# Changing a minibinder against an MmcQ/YjbR family DNA-binding protein

Target, an MmcQ/YjbR family DNA-binding protein: MDARALNTAATSRAEELPGAERENPFGPEWDVYKVRGRVFLLVPLDGTGRITLKSHPDDAVALRETFADIVPGYHMNKKHWITLLPGDSLEEGLVTELVTESYLLVVEKLPRAQRPVDPDLFGRGPATDAAAPTA

Starting minibinder: MTAYDRKMLEYSAKSPRLKELTIALEKAQVEGDDKKIASTLRQIRSALYAFAEEQGIPISSLKYAIGFVDHLRDVAEYN

Here is the predicted structure of the unmutated complex.
């Protein structure tokens, strides 16, 4: 994916996510996507297409080993954050999935009353009956 | 290289304290230690104010670097 396509795929998904808010704290360089004040996506506005997002540590290791265009998160906790680069190894479907996973990792750390979605159920088909599973 | 990276390289060339803290920050980020990341960023913030005084430059010339440091600290503390 080129830089524009990567940026568009990530931002289009982020803007669909319930309770997601876009902030521009650094003027022309970055958009920051938050849910209930917590960051799940950093998007550069300088045309580089370097998308930074949260990942589970085990997934972050596996993703970096599998994809040439996934590296440790720039400026971030390298165990919990990854950066997506423009290149030939990433496709839109994976980018969309990774943005969704970052959002859900942040949502599950919110107090239960503040969660815009149930992170255990979001992205599934229609819910089962009214008696949703609890663990 | 980001604008933050370019600025911190410039400052670190003139401040051994900022250079040491930047190295400590990178180590904490690799270790995945959010508590240490946040505490190191608080020290970097203080060192940037001291650097402006020592160099006789207005703190406003460091606004972007301070803002980025504050953002990274918030992520480490609250994410």

Every structure and binding outcome described here was computed rather than measured.

## M1D and A3I

The starting design was the first parent. Near its N-terminus, M1 had no stable target contact and A3 only grazed target E29. Changing both left predicted binding essentially unchanged, so the parent was kept. I3 lay against E29 and reached it with a backbone hydrogen bond, while D1 brushed target R50, apparently to little benefit.

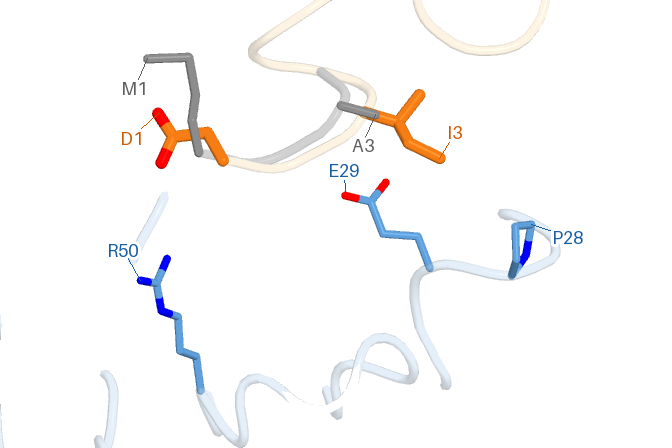
A3I and M1D near target P28, E29 and R50, with old side chains in gray, new ones in orange and target residues in blue. Only one of the repeated predictions is pictured each time, with dashes for its possible hydrogen bonds; the text follows the consensus of the predictions, so the two can differ.

## D5N and I37G

In the binder's first helix, D5 hydrogen-bonded to target H75; in the third, I37 rested on target N77. The predicted effect was strongly negative. N5 kept the hydrogen bond, but G37 lost contact, and binder Y64 lost its bond to target E29. Removing either the aspartate's charge or the isoleucine's bulk could have been responsible.

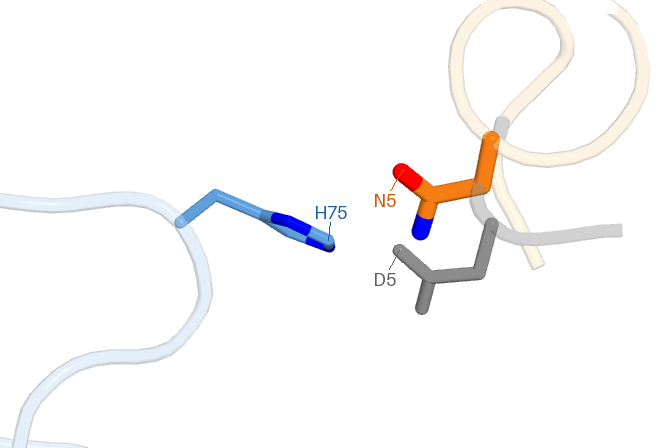
D5N beside target H75.

## I37Y and Y64M

Binder I37 touched target N77, while Y64, in the fourth helix, lay against target F26 and E29 and hydrogen-bonded to the latter. This variant was a far poorer predicted binder. It could not be placed reliably on the target, so its contacts offered no explanation.

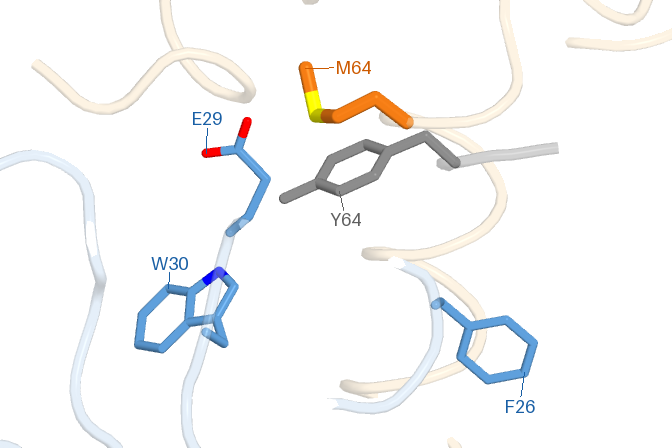
Y64M with target F26, E29 and W30.

## L25F and G67K

L25, in the binder's second helix, had no lasting target contact, and G67, in the fourth, scarcely reached target F26. Together the changes were predicted to strengthen binding, and the variant became the parent. F25 now met target H75, and K67 lay against F26. An aromatic ring and lysine's long hydrocarbon stem can both cover exposed rings, so either may have helped. Binder Q29 also moved a hydrogen bond from the backbone of H75 to target K78.

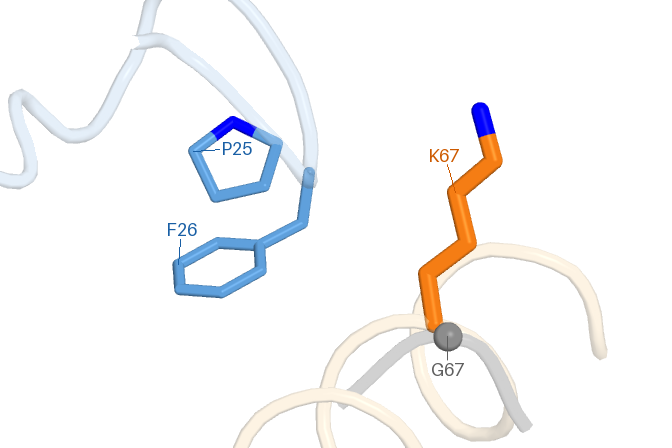
G67K next to target P25 and F26.

## D5S and L72S

Binder D5 hydrogen-bonded to target H75, and L72, in the fourth helix, touched target H75 and M76. Two serines were predicted to impair binding severely. No dependable pose emerged, leaving it uncertain whether the lost charge or the lost hydrophobic surface mattered more.

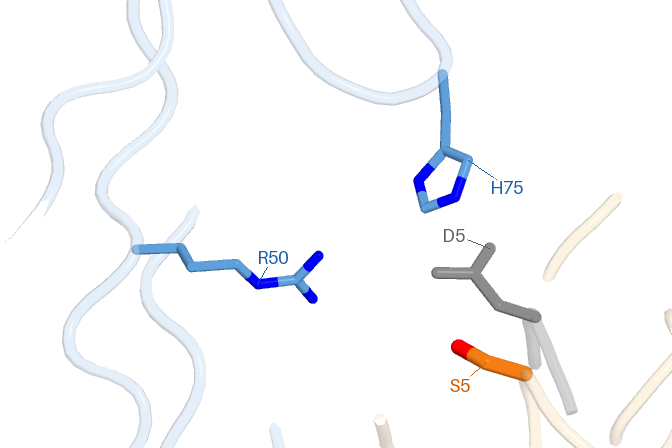
D5S, superimposed on the parent's pose, with target R50 and H75.

## G32L and F68Y

G32, in a binder loop, made a backbone hydrogen bond to target N77, and F68, in the fourth helix, contacted target F26 and H75. The result was a much poorer predicted binder. Yet L32 kept its bond and touched target N77, K78 and K79, while Y68 added a hydrogen bond to H75. Binder E31 lost its backbone bond to K79, perhaps because the loop needed glycine's flexibility. Extra contacts did not guarantee a better prediction.

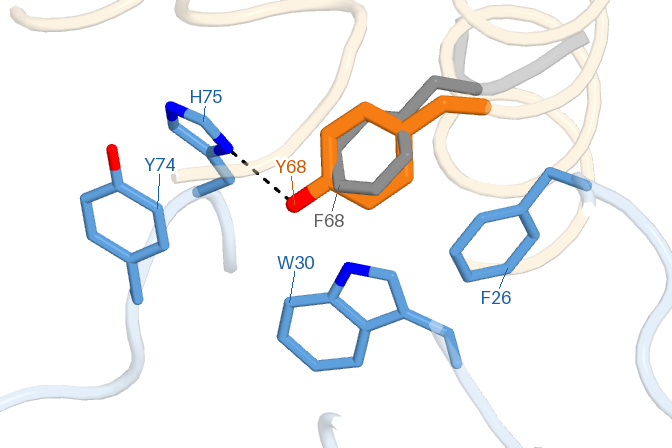
F68Y among target F26, W30, Y74 and H75.

## Q29W and H71L

Binder Q29, in the second helix, lay along target H75, M76 and K78, bonding to K78 in part backbone to backbone. H71, in the fourth, touched target F26 and V32. This pair was predicted to weaken binding greatly. L71 kept the histidine's partners, but W29 reached toward target P72 and G73 and gave up the K78 hydrogen bonds. Binder E31 lost its bond to target K79 too, suggesting that the bulky indole disturbed the pairing with this loop.

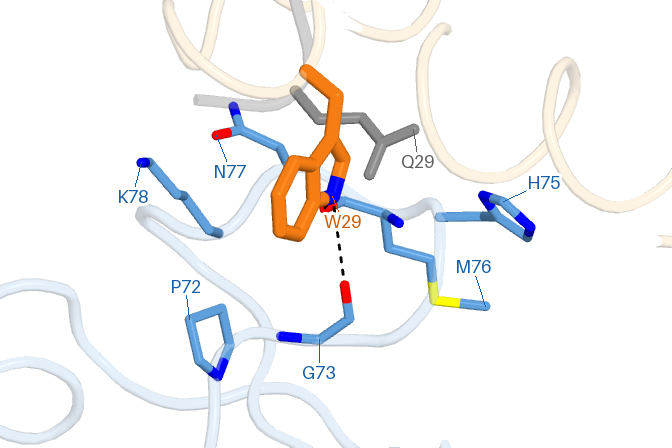
Q29W against target P72, G73, H75, M76, N77 and K78.

## E31D and L72Y

E31, ending the binder's second helix, made a backbone hydrogen bond to target K79, and L72 touched target H75 and M76. The predicted effect was negative. D31 preserved the bond, and Y72 extended to target W30 and L42 while keeping the old partners. The contacts did not explain the decline, though tyrosine may have crowded the site.

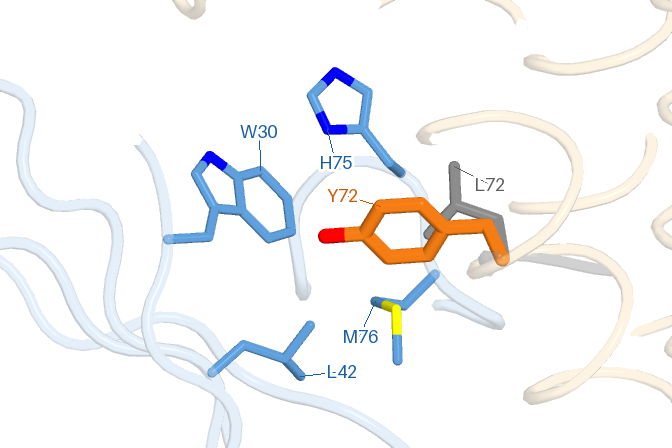
L72Y with target W30, L42, H75 and M76.

## D5N and F68I

Binder D5 and F68 both met target H75, the first through a hydrogen bond, and F68 also touched target F26. Changing them was predicted to impair binding heavily, and the pose was unreliable. Both variants carrying D5N had now fared badly, hinting that the negative charge mattered, although neither tested it alone.

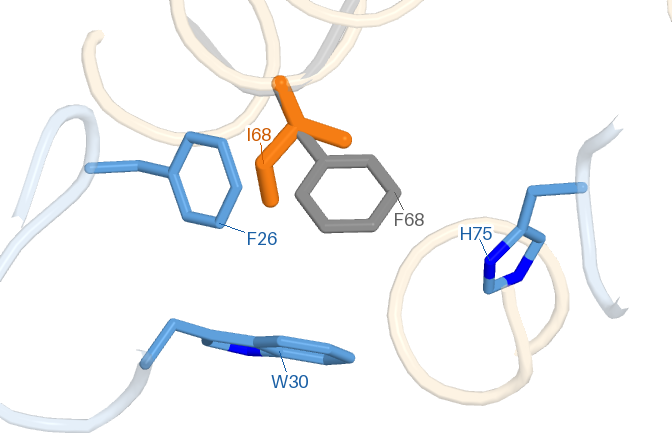
F68I, overlaid on the parent's pose, with target F26, W30 and H75.

## F25L and Y78R

Binder F25 leaned on target H75, and Y78, near the C-terminus, made a backbone hydrogen bond to target R38. The variant was a poorer predicted binder. Restoring leucine removed the H75 contact and returned binder Q29's hydrogen bond from target K78 to the H75 backbone. R78 kept its backbone bond but placed a positive charge near R38, so either change could have contributed.

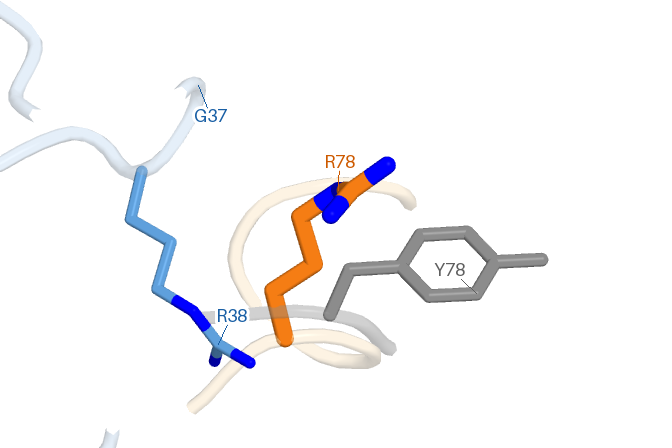
Y78R near target G37 and R38.

## V30L and F68E

V30, in the binder's second helix, only skimmed target K78 and K79, whereas F68 lay against target F26 and H75. The changes were predicted to weaken binding. L30 settled against K78, and E68 touched target W30 and hydrogen-bonded to H75 but left F26. A polar bond was probably an inadequate replacement for the ring's packing.

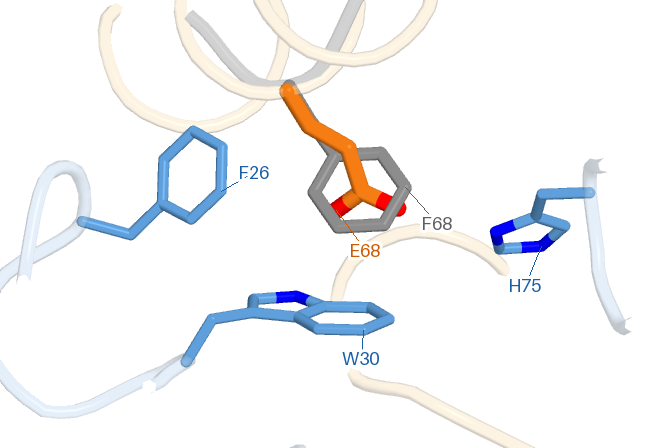
F68E with target F26, W30 and H75.

## A65L and H71F

In the binder's fourth helix, A65 had no persistent target contact, and H71 touched target F26 and V32. The predicted effect was positive, making this variant the new parent. F71 kept both partners and also reached target V39 and L42, a hydrophobic patch that plausibly suited phenylalanine better than polar histidine. L65 still had no such contact, though it might have helped indirectly, for instance by stabilizing the helix.

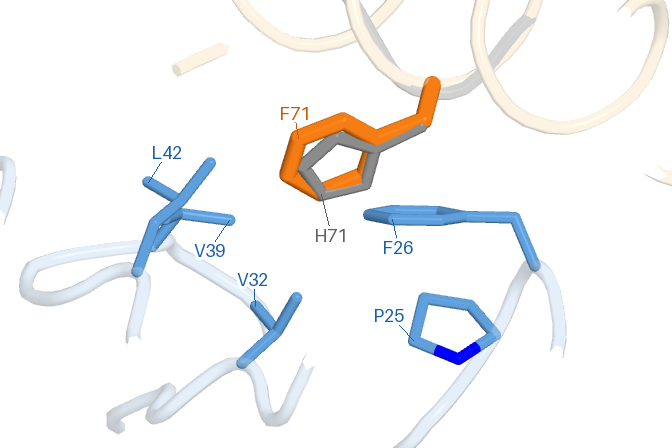
H71F among target P25, F26, V32, V39 and L42.

## R6E and V30E

R6, in the binder's first helix, just brushed target E29, and V30 grazed target K78 and K79. Predicted binding stayed about level, and the parent remained. E6 made no regular contact, while E30 lay against K78. Opposite charges may gain little at an edge where water can screen them.

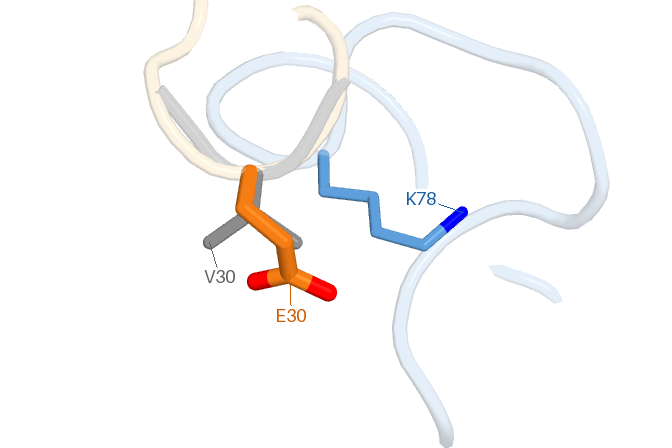
V30E beside target K78.

## F71I and N79Y

Binder F71 covered target F26, V32, V39 and L42. The terminal N79 touched target R38 and V39, with a backbone hydrogen bond to R38 and another bond to the V39 backbone. A far poorer predicted binder resulted. I71 reached only F26, while Y79 kept the V39 bond and met target W81 but left R38. The smaller, branched isoleucine probably underfilled the hydrophobic patch.

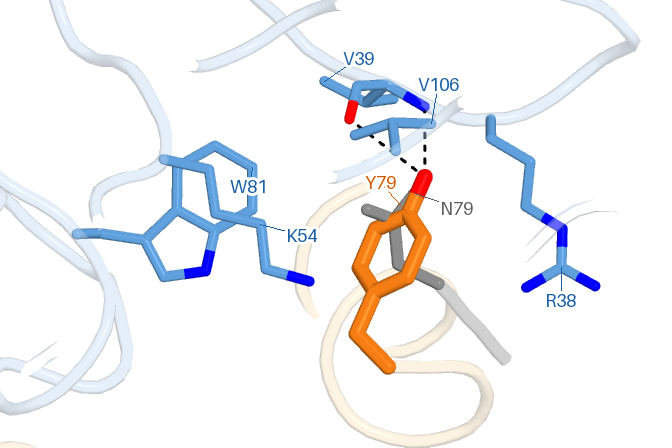
N79Y with target R38, V39, K54, W81 and V106.

## K7F and Y78F

K7, in the binder's first helix, had no steady target partner, and Y78 now only skirted target R38. The predicted effect was neutral, so neither change was kept. F7 found no partner either, and F78 made a backbone hydrogen bond to R38. The tyrosine hydroxyl therefore seemed dispensable.

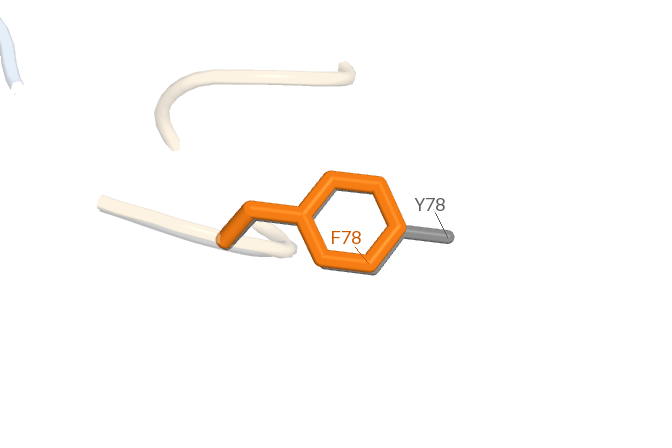
Y78F, with no target residue near enough to be drawn.

## F71I and N79F

Binder F71 spanned the patch from target F26 to L42, and N79 hydrogen-bonded to target R38 and V39. This combination was predicted to weaken binding sharply. I71 again touched only F26, and F79 lost both bonds, merely brushing target K54 and K109. The shared F71I was a likely cause, but both variants also replaced the asparagine.

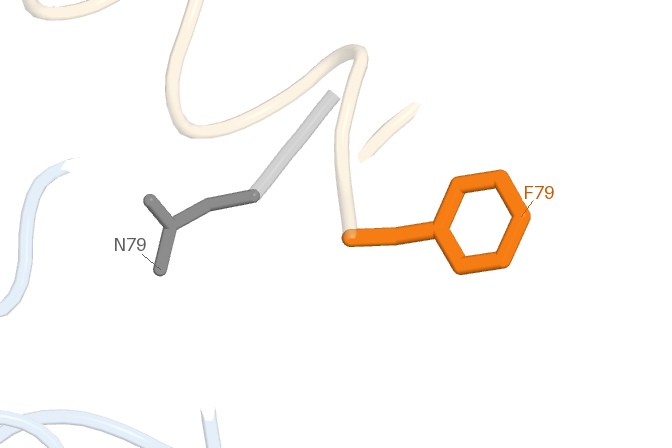
N79F, with the parent overlaid on the new pose and no target residue close enough to show.

## D5L and Q29W

Binder D5 hydrogen-bonded to target H75, and Q29 ran along target H75, M76 and K78, bonding to K78. The predicted effect was markedly negative. L5 touched H75 but could not bond through its side chain. As before, W29 traded the K78 bonds for bonds to the backbone of target G73 and M76, and binder E31 lost its bond to target K79. The repetition supported the idea that tryptophan upset the loop pairing.

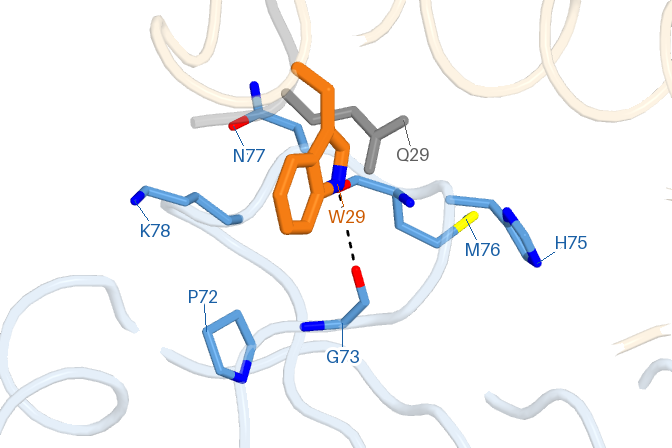
Q29W alongside target P72, G73, H75, M76, N77 and K78.

## V30E and Y64N

Binder V30 lightly touched target K78 and K79, while Y64 now lay across target F26, G27 and P28. Predicted binding hardly moved, and the parent stood. E30 again met K78, and N64 retained only F26. Since V30E had appeared in another neutral variant, the large ring at binder position 64 seemed unnecessary in this parent.

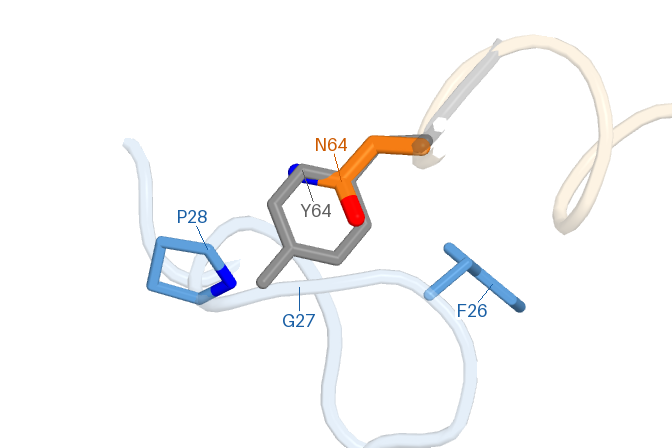
Y64N with target F26, G27 and P28.

## T2V and I37V

Binder T2, in the N-terminal loop, touched target W30, and I37 rested on target N77. The two valines were predicted to impair binding. V2 only grazed target D46, V37 lost contact, and binder F25 and Q29 no longer packed against target H75. Like the earlier glycine, valine may have been too short to reach N77, though T2V could also have shifted the binder.

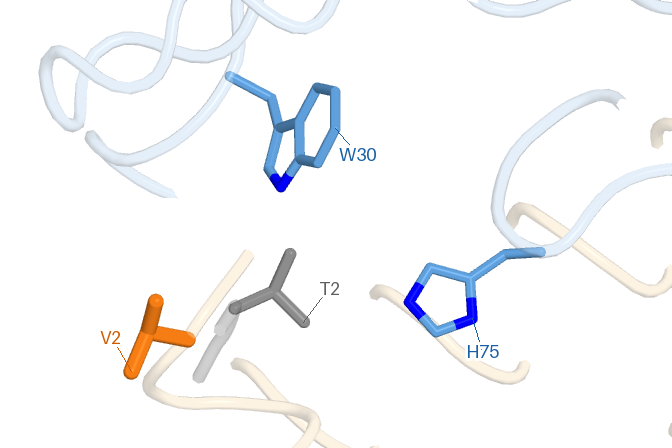
T2V with target W30 and H75.

## What the predictions favor for this target

The best design overall, a better predicted binder than the start with a confidently modelled interface, carried L25F, A65L, G67K and H71F: MTAYDRKMLEYSAKSPRLKELTIAFEKAQVEGDDKKIASTLRQIRSALYAFAEEQGIPISSLKYLIKFVDFLRDVAEYN

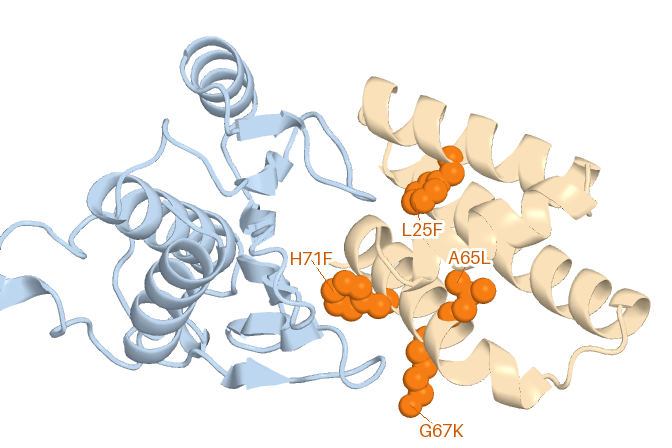
The final complex, with the target in pale blue, the binder in pale orange and the changed side chains as orange spheres.

The predictions favor hydrophobic cover from the binder's fourth helix: F71 over target F26, V32, V39 and L42, F68 against F26 and H75, and K67 along F26. Binder V75, never varied, extended that cover to target V39, M76 and W81.

Around target H75, they favor the binder's aromatic F25, nonpolar L72 and hydrogen-bonding D5. Along the target loop from N77 to K79, they favor binder Q29, a flexible G32 and an I37 long enough to reach N77, with E31 and D34 adding hydrogen bonds. A small, polar N79 suited target R38 and V39. Binder positions 1, 3, 6, 7, 30 and 64 accepted at least one substitution with little predicted effect.

Because changes always came in pairs, each preference is an inference. The predictions argue against removing the charge at binder position 5, placing tryptophan at 29, shortening 37, substituting an aliphatic residue at 71 or an aromatic one at 79, and replacing F68 or L72 merely to add contacts.